# Mutating a nanobody against a YafQ family toxin

The target, a bacterial YafQ family toxin from a type II toxin-antitoxin system: MMKIRFKKSFWKYYAKLTSKQRKAVDRAIVIFRKDPFSPKLRNHSLRGKLSDERSIVAGYDLRIIFREEGGYCLVIMITVGTHDEVYK

The starting binder, a nanobody (VHH): QVQLQESGGGLVQPGGSLRLSCAASGSSGLIPKFGWYRQAPGKQREQVATIILQVLIDYADSVKGRFTISRDNAKNTVYLQMNSLKPEDTAVYYCNAIAYSGGGVEYTSWGQGTQVTVSS

Here is the predicted structure of the unmutated complex.
Amino acid sequence: MMKIRFKKSFWKYYAKLTSKQRKAVDRAIVIFRKDPFSPKLRNHSLRGKLSDERSIVAGYDLRIIFREEGGYCLVIMITVGTHDEVYK
Amino acid sequence: QVQLQESGGGLVQPGGSLRLSCAASGSSGLIPKFGWYRQAPGKQREQVATIILQVLIDYADSVKGRFTISRDNAKNTVYLQMNSLKPEDTAVYYCNAIAYSGGGVEYTSWGQGTQVTVSS
């Protein structure tokens, strides 16, 4: 059973999103909970800087950065934002 | 600080329905999590339902299939639709919210409660 937790940084940036963007993020999380490897999410590891962090698509130009443990037994949603915001 | 005000409680017959509302004010942003809790006379307060975002929802086993939690982020309001009510659902219902202060410190706010009475 996958447990999903959220860091304060996720909430900080989620609160800055528009209503349309929040709906897209919410839908991505629903898809993720059912199948974290759904092709729609383009789940992939982040290169170079933070080897334990992964990214999924959460709408146009939106990404969620997360970490998983124990083969997705625990997922920690770290932050959300545009490509430029999450890769800085 | 976030202040919460419940409404929608009352007296209802078994099998009936009620819809509780809890409006949050004083928030500087989105409230991450809302919950509904209840306390019957002589019992400890128990969790009924919680909601994070619009999609991460948990229910107590005793209310699954009968109660539905939802939220309206534009109004900072959480709802509890209670169907097929039973006398054992009689309690004071409280909402709570988890929010962050300006310094990033997590805190919990509670409403004052609304009475739900289910009697034959």

The site spans the target's strand residues I4 and F6 and helical residues between K8 and R33, mixing aromatic, aliphatic and charged side chains. Numbering is sequential along each chain, with no antibody scheme applied. Every complex here is a computed model, and every binding outcome is a prediction rather than a measurement.

All mutations are in the binder. Each mutant is built from and compared with the template, the best design so far, which at first is the starting nanobody.

## 1. P32D/L53I

Would one expect P32D/L53I to bind less well than the template? Yes, weaker binding is predicted.

In the template, P32 in CDR1 rests on target W11, and L53 in CDR2 lies against target W11, Y14 and D26. The mutant has no reliable pose. A carboxylate beside the indole or a β-branched residue at 53 could be responsible. The template stays.

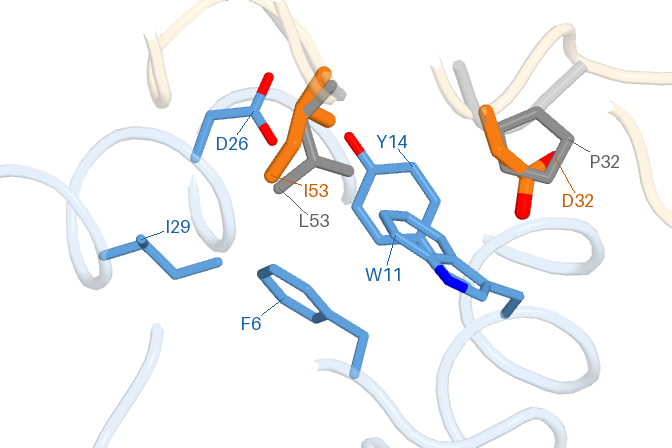
P32D and L53I near target W11, Y14 and D26, with old side chains gray, new ones orange and target residues blue. Dashes in these pictures mark polar contacts in a single prediction; the text counts only contacts that most of the models share.

## 2. L56I/Y100F

Is L56I/Y100F predicted to engage the target more strongly? No, about as strongly.

In CDR2, I56 keeps leucine's contacts with target F6 and R33 but misses I29. In CDR3, F100 keeps tyrosine's contact with target W11 but misses K8. Both remain hydrophobic, which may explain the tolerance. Neither is adopted.

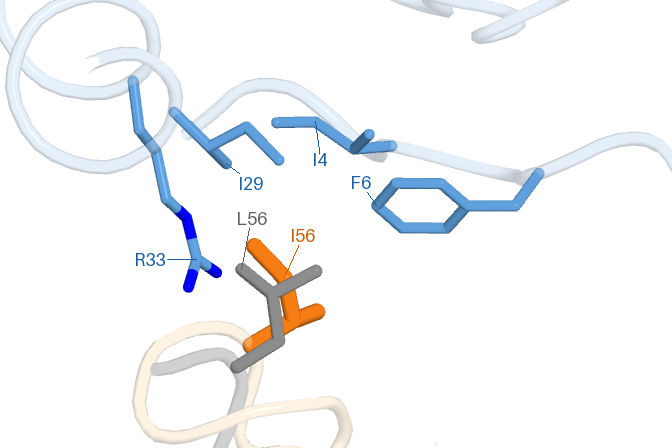
L56I beside target I4, F6, I29 and R33.

## 3. L53M/V55A

Does L53M/V55A gain or lose predicted affinity? It gains affinity in the model.

M53 retains leucine's contacts with target W11, Y14 and D26 and also reaches F6 and I29. In CDR2, V55 leans on target V30, whereas A55 only grazes V30 and D26. Binder Q54 gains a backbone hydrogen bond to D26. Flexible methionine may fill the hydrophobic pocket better, or alanine may let the loop settle closer. The pair enters the template together.

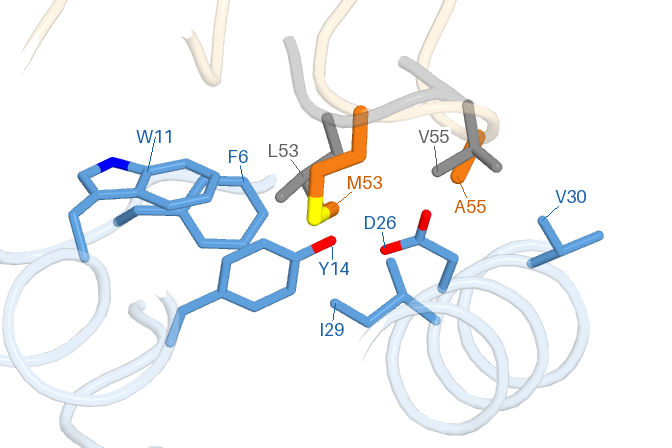
L53M and V55A among target F6, W11, Y14, D26, I29 and V30.

## 4. I52L/L56Y

Should I52L/L56Y be expected to bind less well? Yes, much weaker binding is expected.

The template's I52, in CDR2, sits against target F6 and W11, while L56 covers target I4, F6, I29 and R33. No dependable complex emerges for the mutant. Shifting the branch at 52 or adding a bulky ring at 56 may spoil a close fit. Both mutations are dropped.

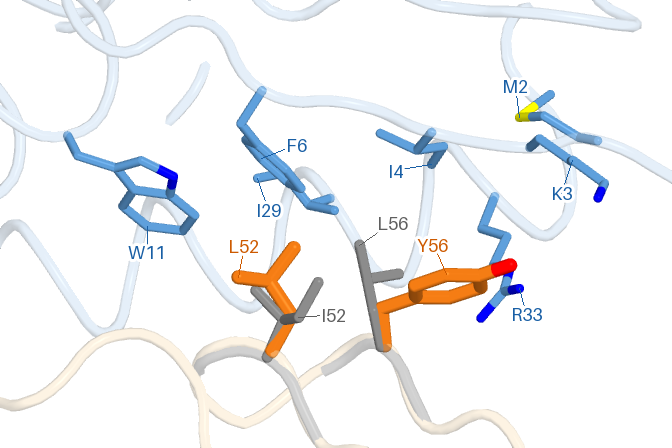
I52L and L56Y laid onto the template's pose, near target I4, F6, W11, I29 and R33.

## 5. I52T/Y100F

Will I52T/Y100F engage the target more strongly in the model? No, far less strongly.

Binder I52 and Y100 both meet target W11 in the template, but the mutant cannot be placed with confidence. Since Y100F is tolerated in mutant 2, suspicion falls on T52, which would bring a smaller, polar side chain to target F6 and W11. The template is unchanged.

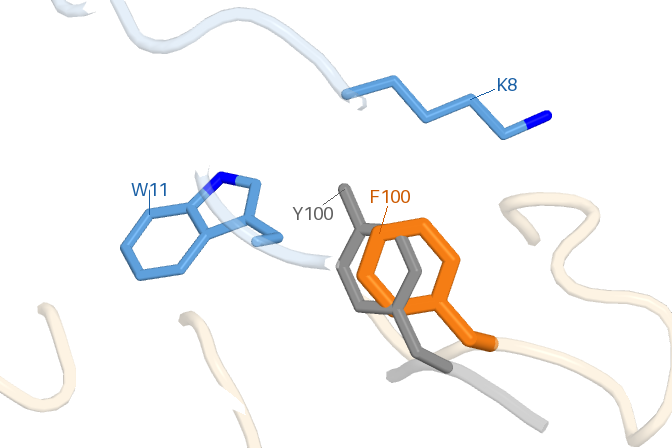
Y100F laid onto the template's pose, beside target K8 and W11.

## 6. D58T/Y100A

Does predicted affinity rise or fall with D58T/Y100A? It falls sharply.

The template's D58, in CDR2, forms a salt bridge with target R33, and Y100 lies against target W11. Threonine lacks the charge and alanine lacks the ring. Either loss could explain why the mutant finds no convincing pose, and neither mutation is kept.

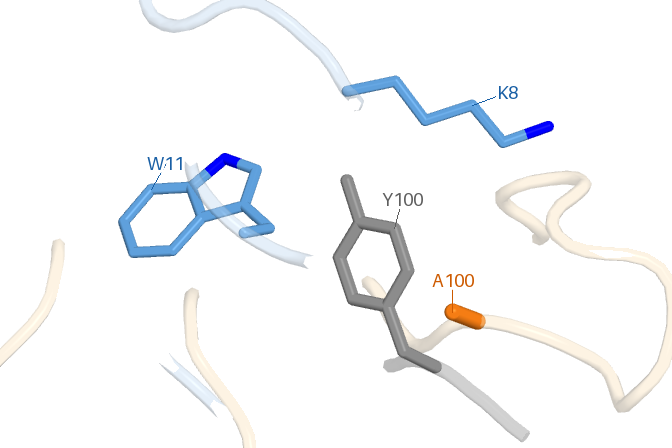
Y100A laid onto the template's pose, near target K8 and W11.

## 7. A99I

Is A99I predicted to bind less well than the template? No, comparable binding is predicted.

Neither alanine nor isoleucine at this CDR3 position makes lasting contact with the target, so the extra bulk probably has little to act on. The template keeps A99.

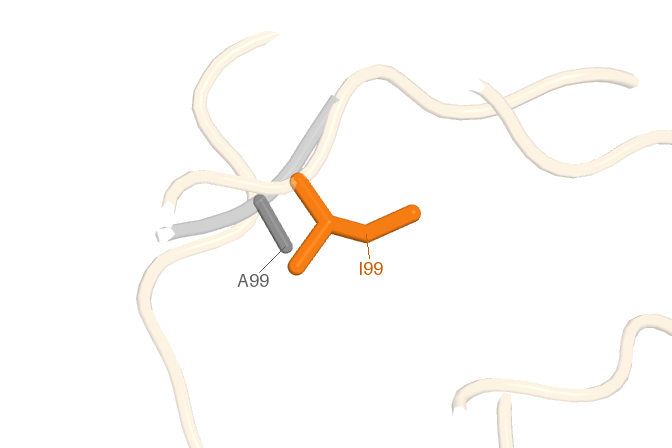
A99I, with no target residue close enough to be drawn.

## 8. I57L

Is I57L predicted to strengthen the binder's hold? No, it is predicted to hold about as strongly.

Both isomers at this CDR2 position only brush target R33, so the side chain's branching seems to matter little. I57 stays.

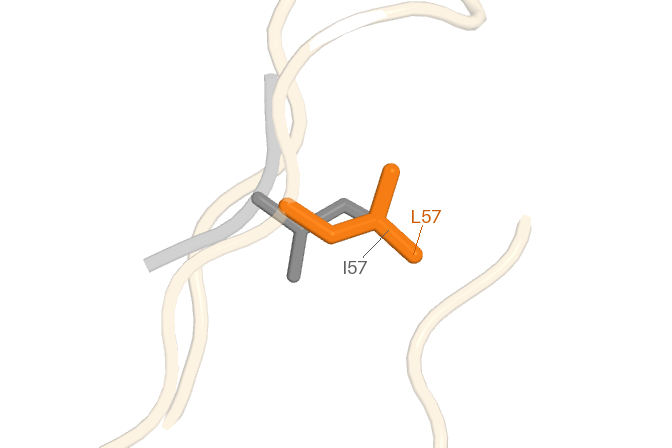
I57L, with no target residue near enough to show.

## 9. I52L/D58N

Does I52L/D58N gain or lose computed affinity? It loses a great deal.

The mutant has no trustworthy pose. Leucine reshapes the side chain that meets target F6 and W11, and neutral asparagine cannot reproduce aspartate's salt bridge with target R33. Mutants 4 to 6 cast doubt on changing either position, though none separates out the cause. The template stands.

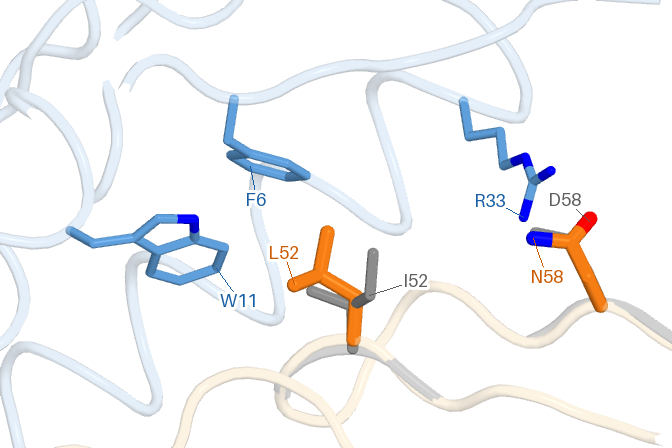
I52L and D58N laid onto the template's pose, with target F6, W11 and R33.

## 10. Q54N

Would one expect Q54N to bind less well than the template? No, similar binding is expected.

The backbone hydrogen bond from this CDR2 position to target D26 survives the shortening of the side chain, which plausibly explains the tie. Q54 is retained.

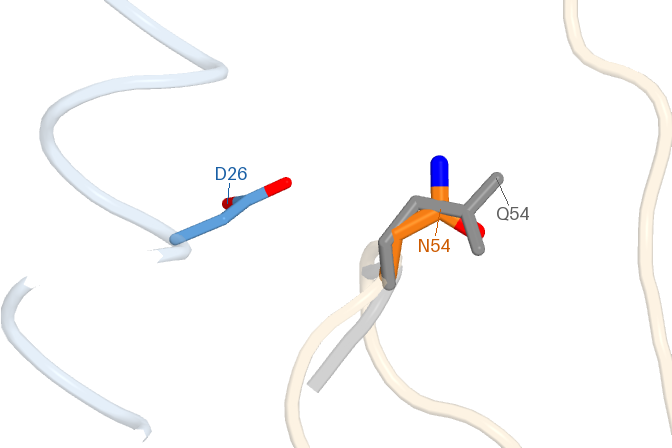
Q54N beside target D26.

## 11. P32L

Will P32L let the modelled binder engage the target more strongly? Yes, more strongly.

Leucine, like proline, rests on target W11, and the other changes lie elsewhere. Binder L30, in CDR1, reaches target R22, and binder Y100 reaches target K12 and A15, while binder M53 leaves D26. Replacing proline may let the loops shift along the helices. L32 joins the template.

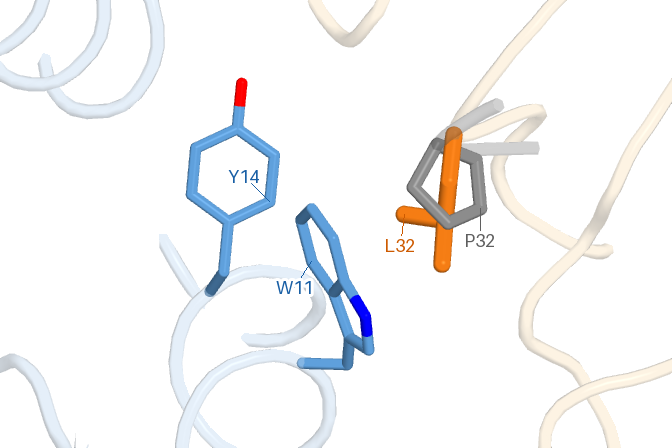
P32L beside target W11 and Y14.

## 12. L30K/Y100F

Is L30K/Y100F predicted to gain or lose affinity? It loses heavily.

In the template, L30 lies against target Y14, A15 and R22, and Y100 against target W11, K12 and A15. The mutant yields no reliable complex. Lysine would put a positive charge on a largely nonpolar patch near R22, making it the likelier culprit, although losing tyrosine's hydroxyl may matter too. Both mutations are discarded.

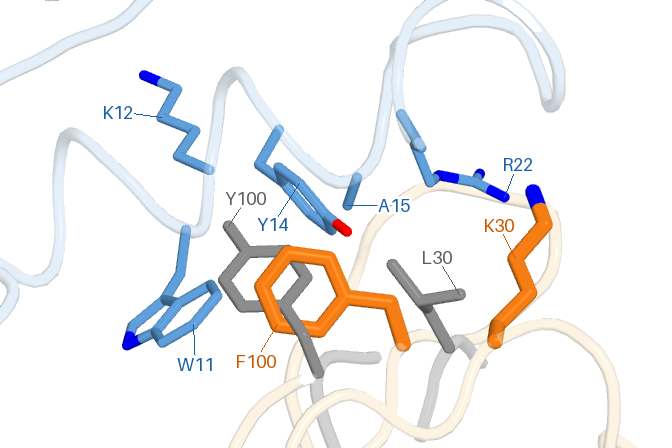
L30K and Y100F near target W11, K12, Y14, A15 and R22.

## 13. Q54N

With L32 now present, is Q54N expected to bind less well than the template? Yes, much weaker binding is predicted.

Here Q54 both presses against target D26 and makes the backbone hydrogen bond, whereas N54 merely skims it. Binder A55 also loses target I29, although M53 regains D26. The contrast with mutant 10 suggests that the loop's seating depends on the surrounding sequence. The template remains as it is.

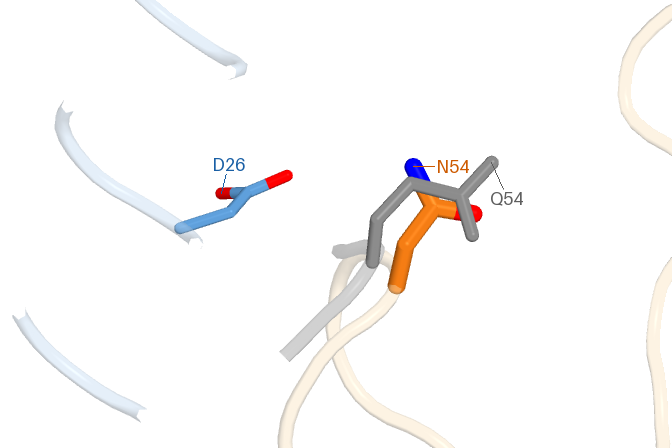
Q54N next to target D26.

## 14. Q54N/E106L

Is Q54N/E106L predicted to engage the target more strongly? Yes, more strongly.

N54 gives up glutamine's packing on target D26 but keeps the backbone hydrogen bond. In CDR3, E106 has no persistent target contact, while L106 settles on target W11. This mutant differs from mutant 13 only by E106L, so that mutation earns the credit, probably by covering more of the indole with nonpolar surface. Both mutations carry forward.

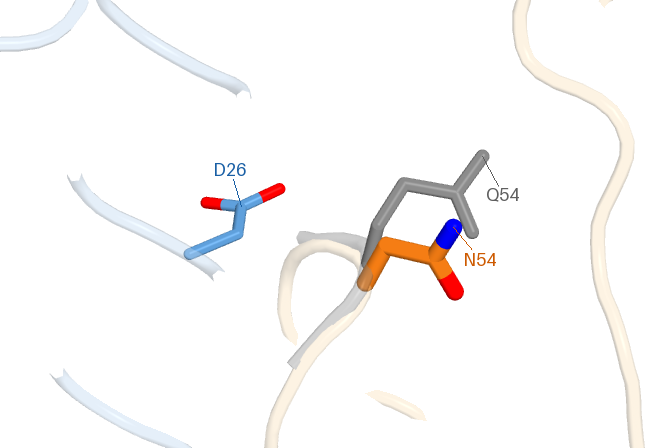
The Q54N mutation of this pair, with target D26.

## 15. L32P/A99I

Does L32P/A99I gain or lose predicted affinity? It is computed to gain affinity.

Restored P32 keeps leucine's contact with target W11 but not Y14, and position 99 still has no steady partner. Binder L30 trades target R22 for W11, while binder I52 picks up target F6 and M53 picks up F10. Closer packing around these aromatics may explain the gain. The local contacts do not show why this pair helps when P32L helps earlier and A99I alone is neutral. Both enter the template.

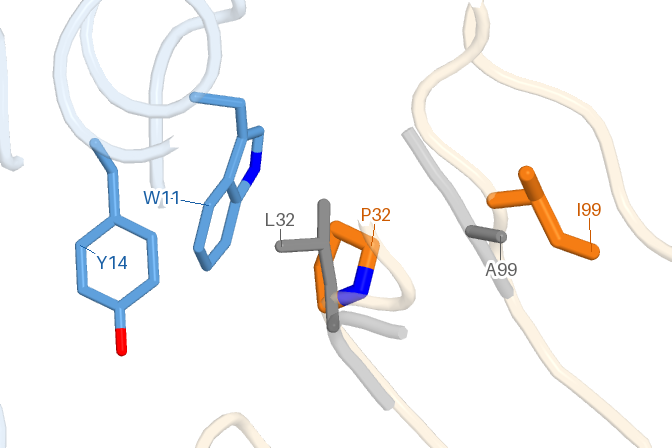
L32P and A99I, with target W11 and Y14.

## 16. P32G/N54Y

Should one expect P32G/N54Y to bind less well? Yes, far weaker binding is expected.

G32 scarcely reaches target W11, where proline sits firmly. Y54 keeps the backbone hydrogen bond to target D26 and adds packing on K23 and D26. However, binder A55 loses target I29, L56 loses I4, and I57 loses a backbone hydrogen bond to R33. Glycine may loosen CDR1, or tyrosine may displace CDR2. Neither is kept.

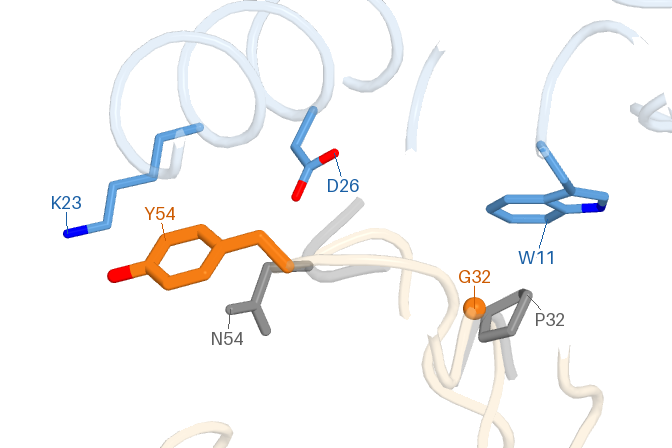
P32G and N54Y near target W11, K23 and D26.

## 17. M53Y/N54Q

Will M53Y/N54Q hold the target more strongly in the model? No, far less strongly.

The template's M53 nestles among target F6, F10, W11, Y14 and I29, with N54 bonded through the backbone to target D26. The mutant has no credible pose. Glutamine at 54 works in earlier templates, so the likelier problem is a rigid tyrosine ring crowding methionine's pocket. The template stays.

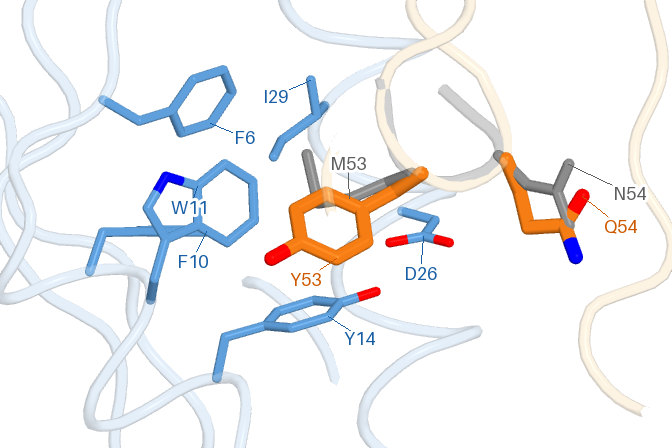
M53Y and N54Q laid onto the template's pose, among target F6, F10, W11, Y14, D26 and I29.

## 18. M53N/N54H

Does M53N/N54H gain or lose computed affinity? It loses substantially.

N53 still meets target W11 and Y14 and now touches and hydrogen-bonds to D26, but it gives up F6, F10 and I29. H54 preserves the backbone bond to D26, and binder L106 gains target K8. The new contacts probably cannot repay the lost hydrophobic packing, though histidine may share the blame. Neither mutation is adopted.

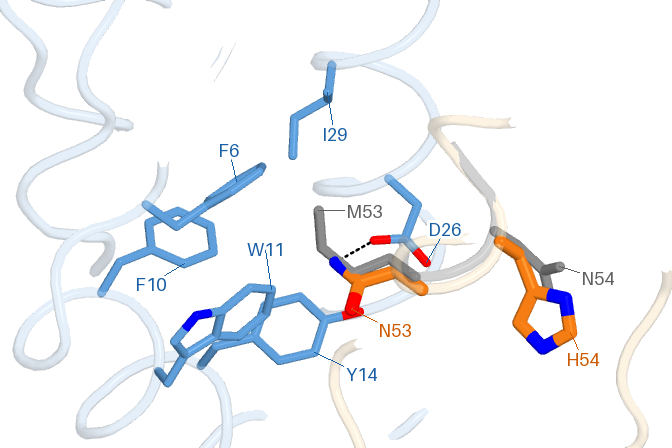
M53N and N54H among target F6, F10, W11, Y14, D26 and I29.

## What the target wants from a binder

The best design is mutant 15, which carries L53M, Q54N, V55A, A99I and E106L. Its modelled interface is confident, and it is predicted to bind far better than the starting nanobody.

Its sequence: QVQLQESGGGLVQPGGSLRLSCAASGSSGLIPKFGWYRQAPGKQREQVATIIMNALIDYADSVKGRFTISRDNAKNTVYLQMNSLKPEDTAVYYCNAIIYSGGGVLYTSWGQGTQVTVSS

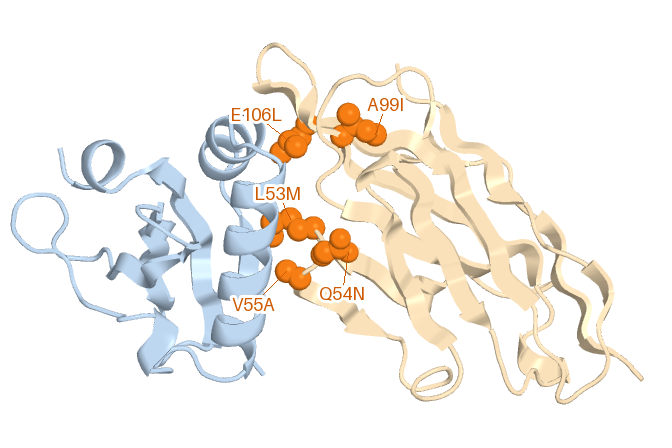
The final complex, with the target pale blue, the binder pale orange and side chains that differ from the start as orange spheres.

The predictions favor nonpolar cover for target W11, supplied by binder L30, P32, I52, M53, Y100 and L106. They favor isoleucine at 52, flexible methionine at 53 reaching target F6, F10 and I29, and leucine at 56 over the target's strand. Position 32 suits proline or leucine depending on context, and position 100 suits an aromatic ring.

Around this core, the favored design has a small residue at 55 and a set of polar anchors. Binder D58 pairs with target R33, and backbone hydrogen bonds link binder N54 to target D26, I57 to R33 and G104 to K8. Side chains at 57 and 99 appear more forgiving.

The models argue against charge at binder positions 30 and 32, glycine at 32, leucine or threonine at 52, tyrosine or asparagine at 53, bulky rings at 54 or 56, and removal of the charge at 58 or the ring at 100. Each of these warnings comes from paired mutations, so the individual blame remains an inference.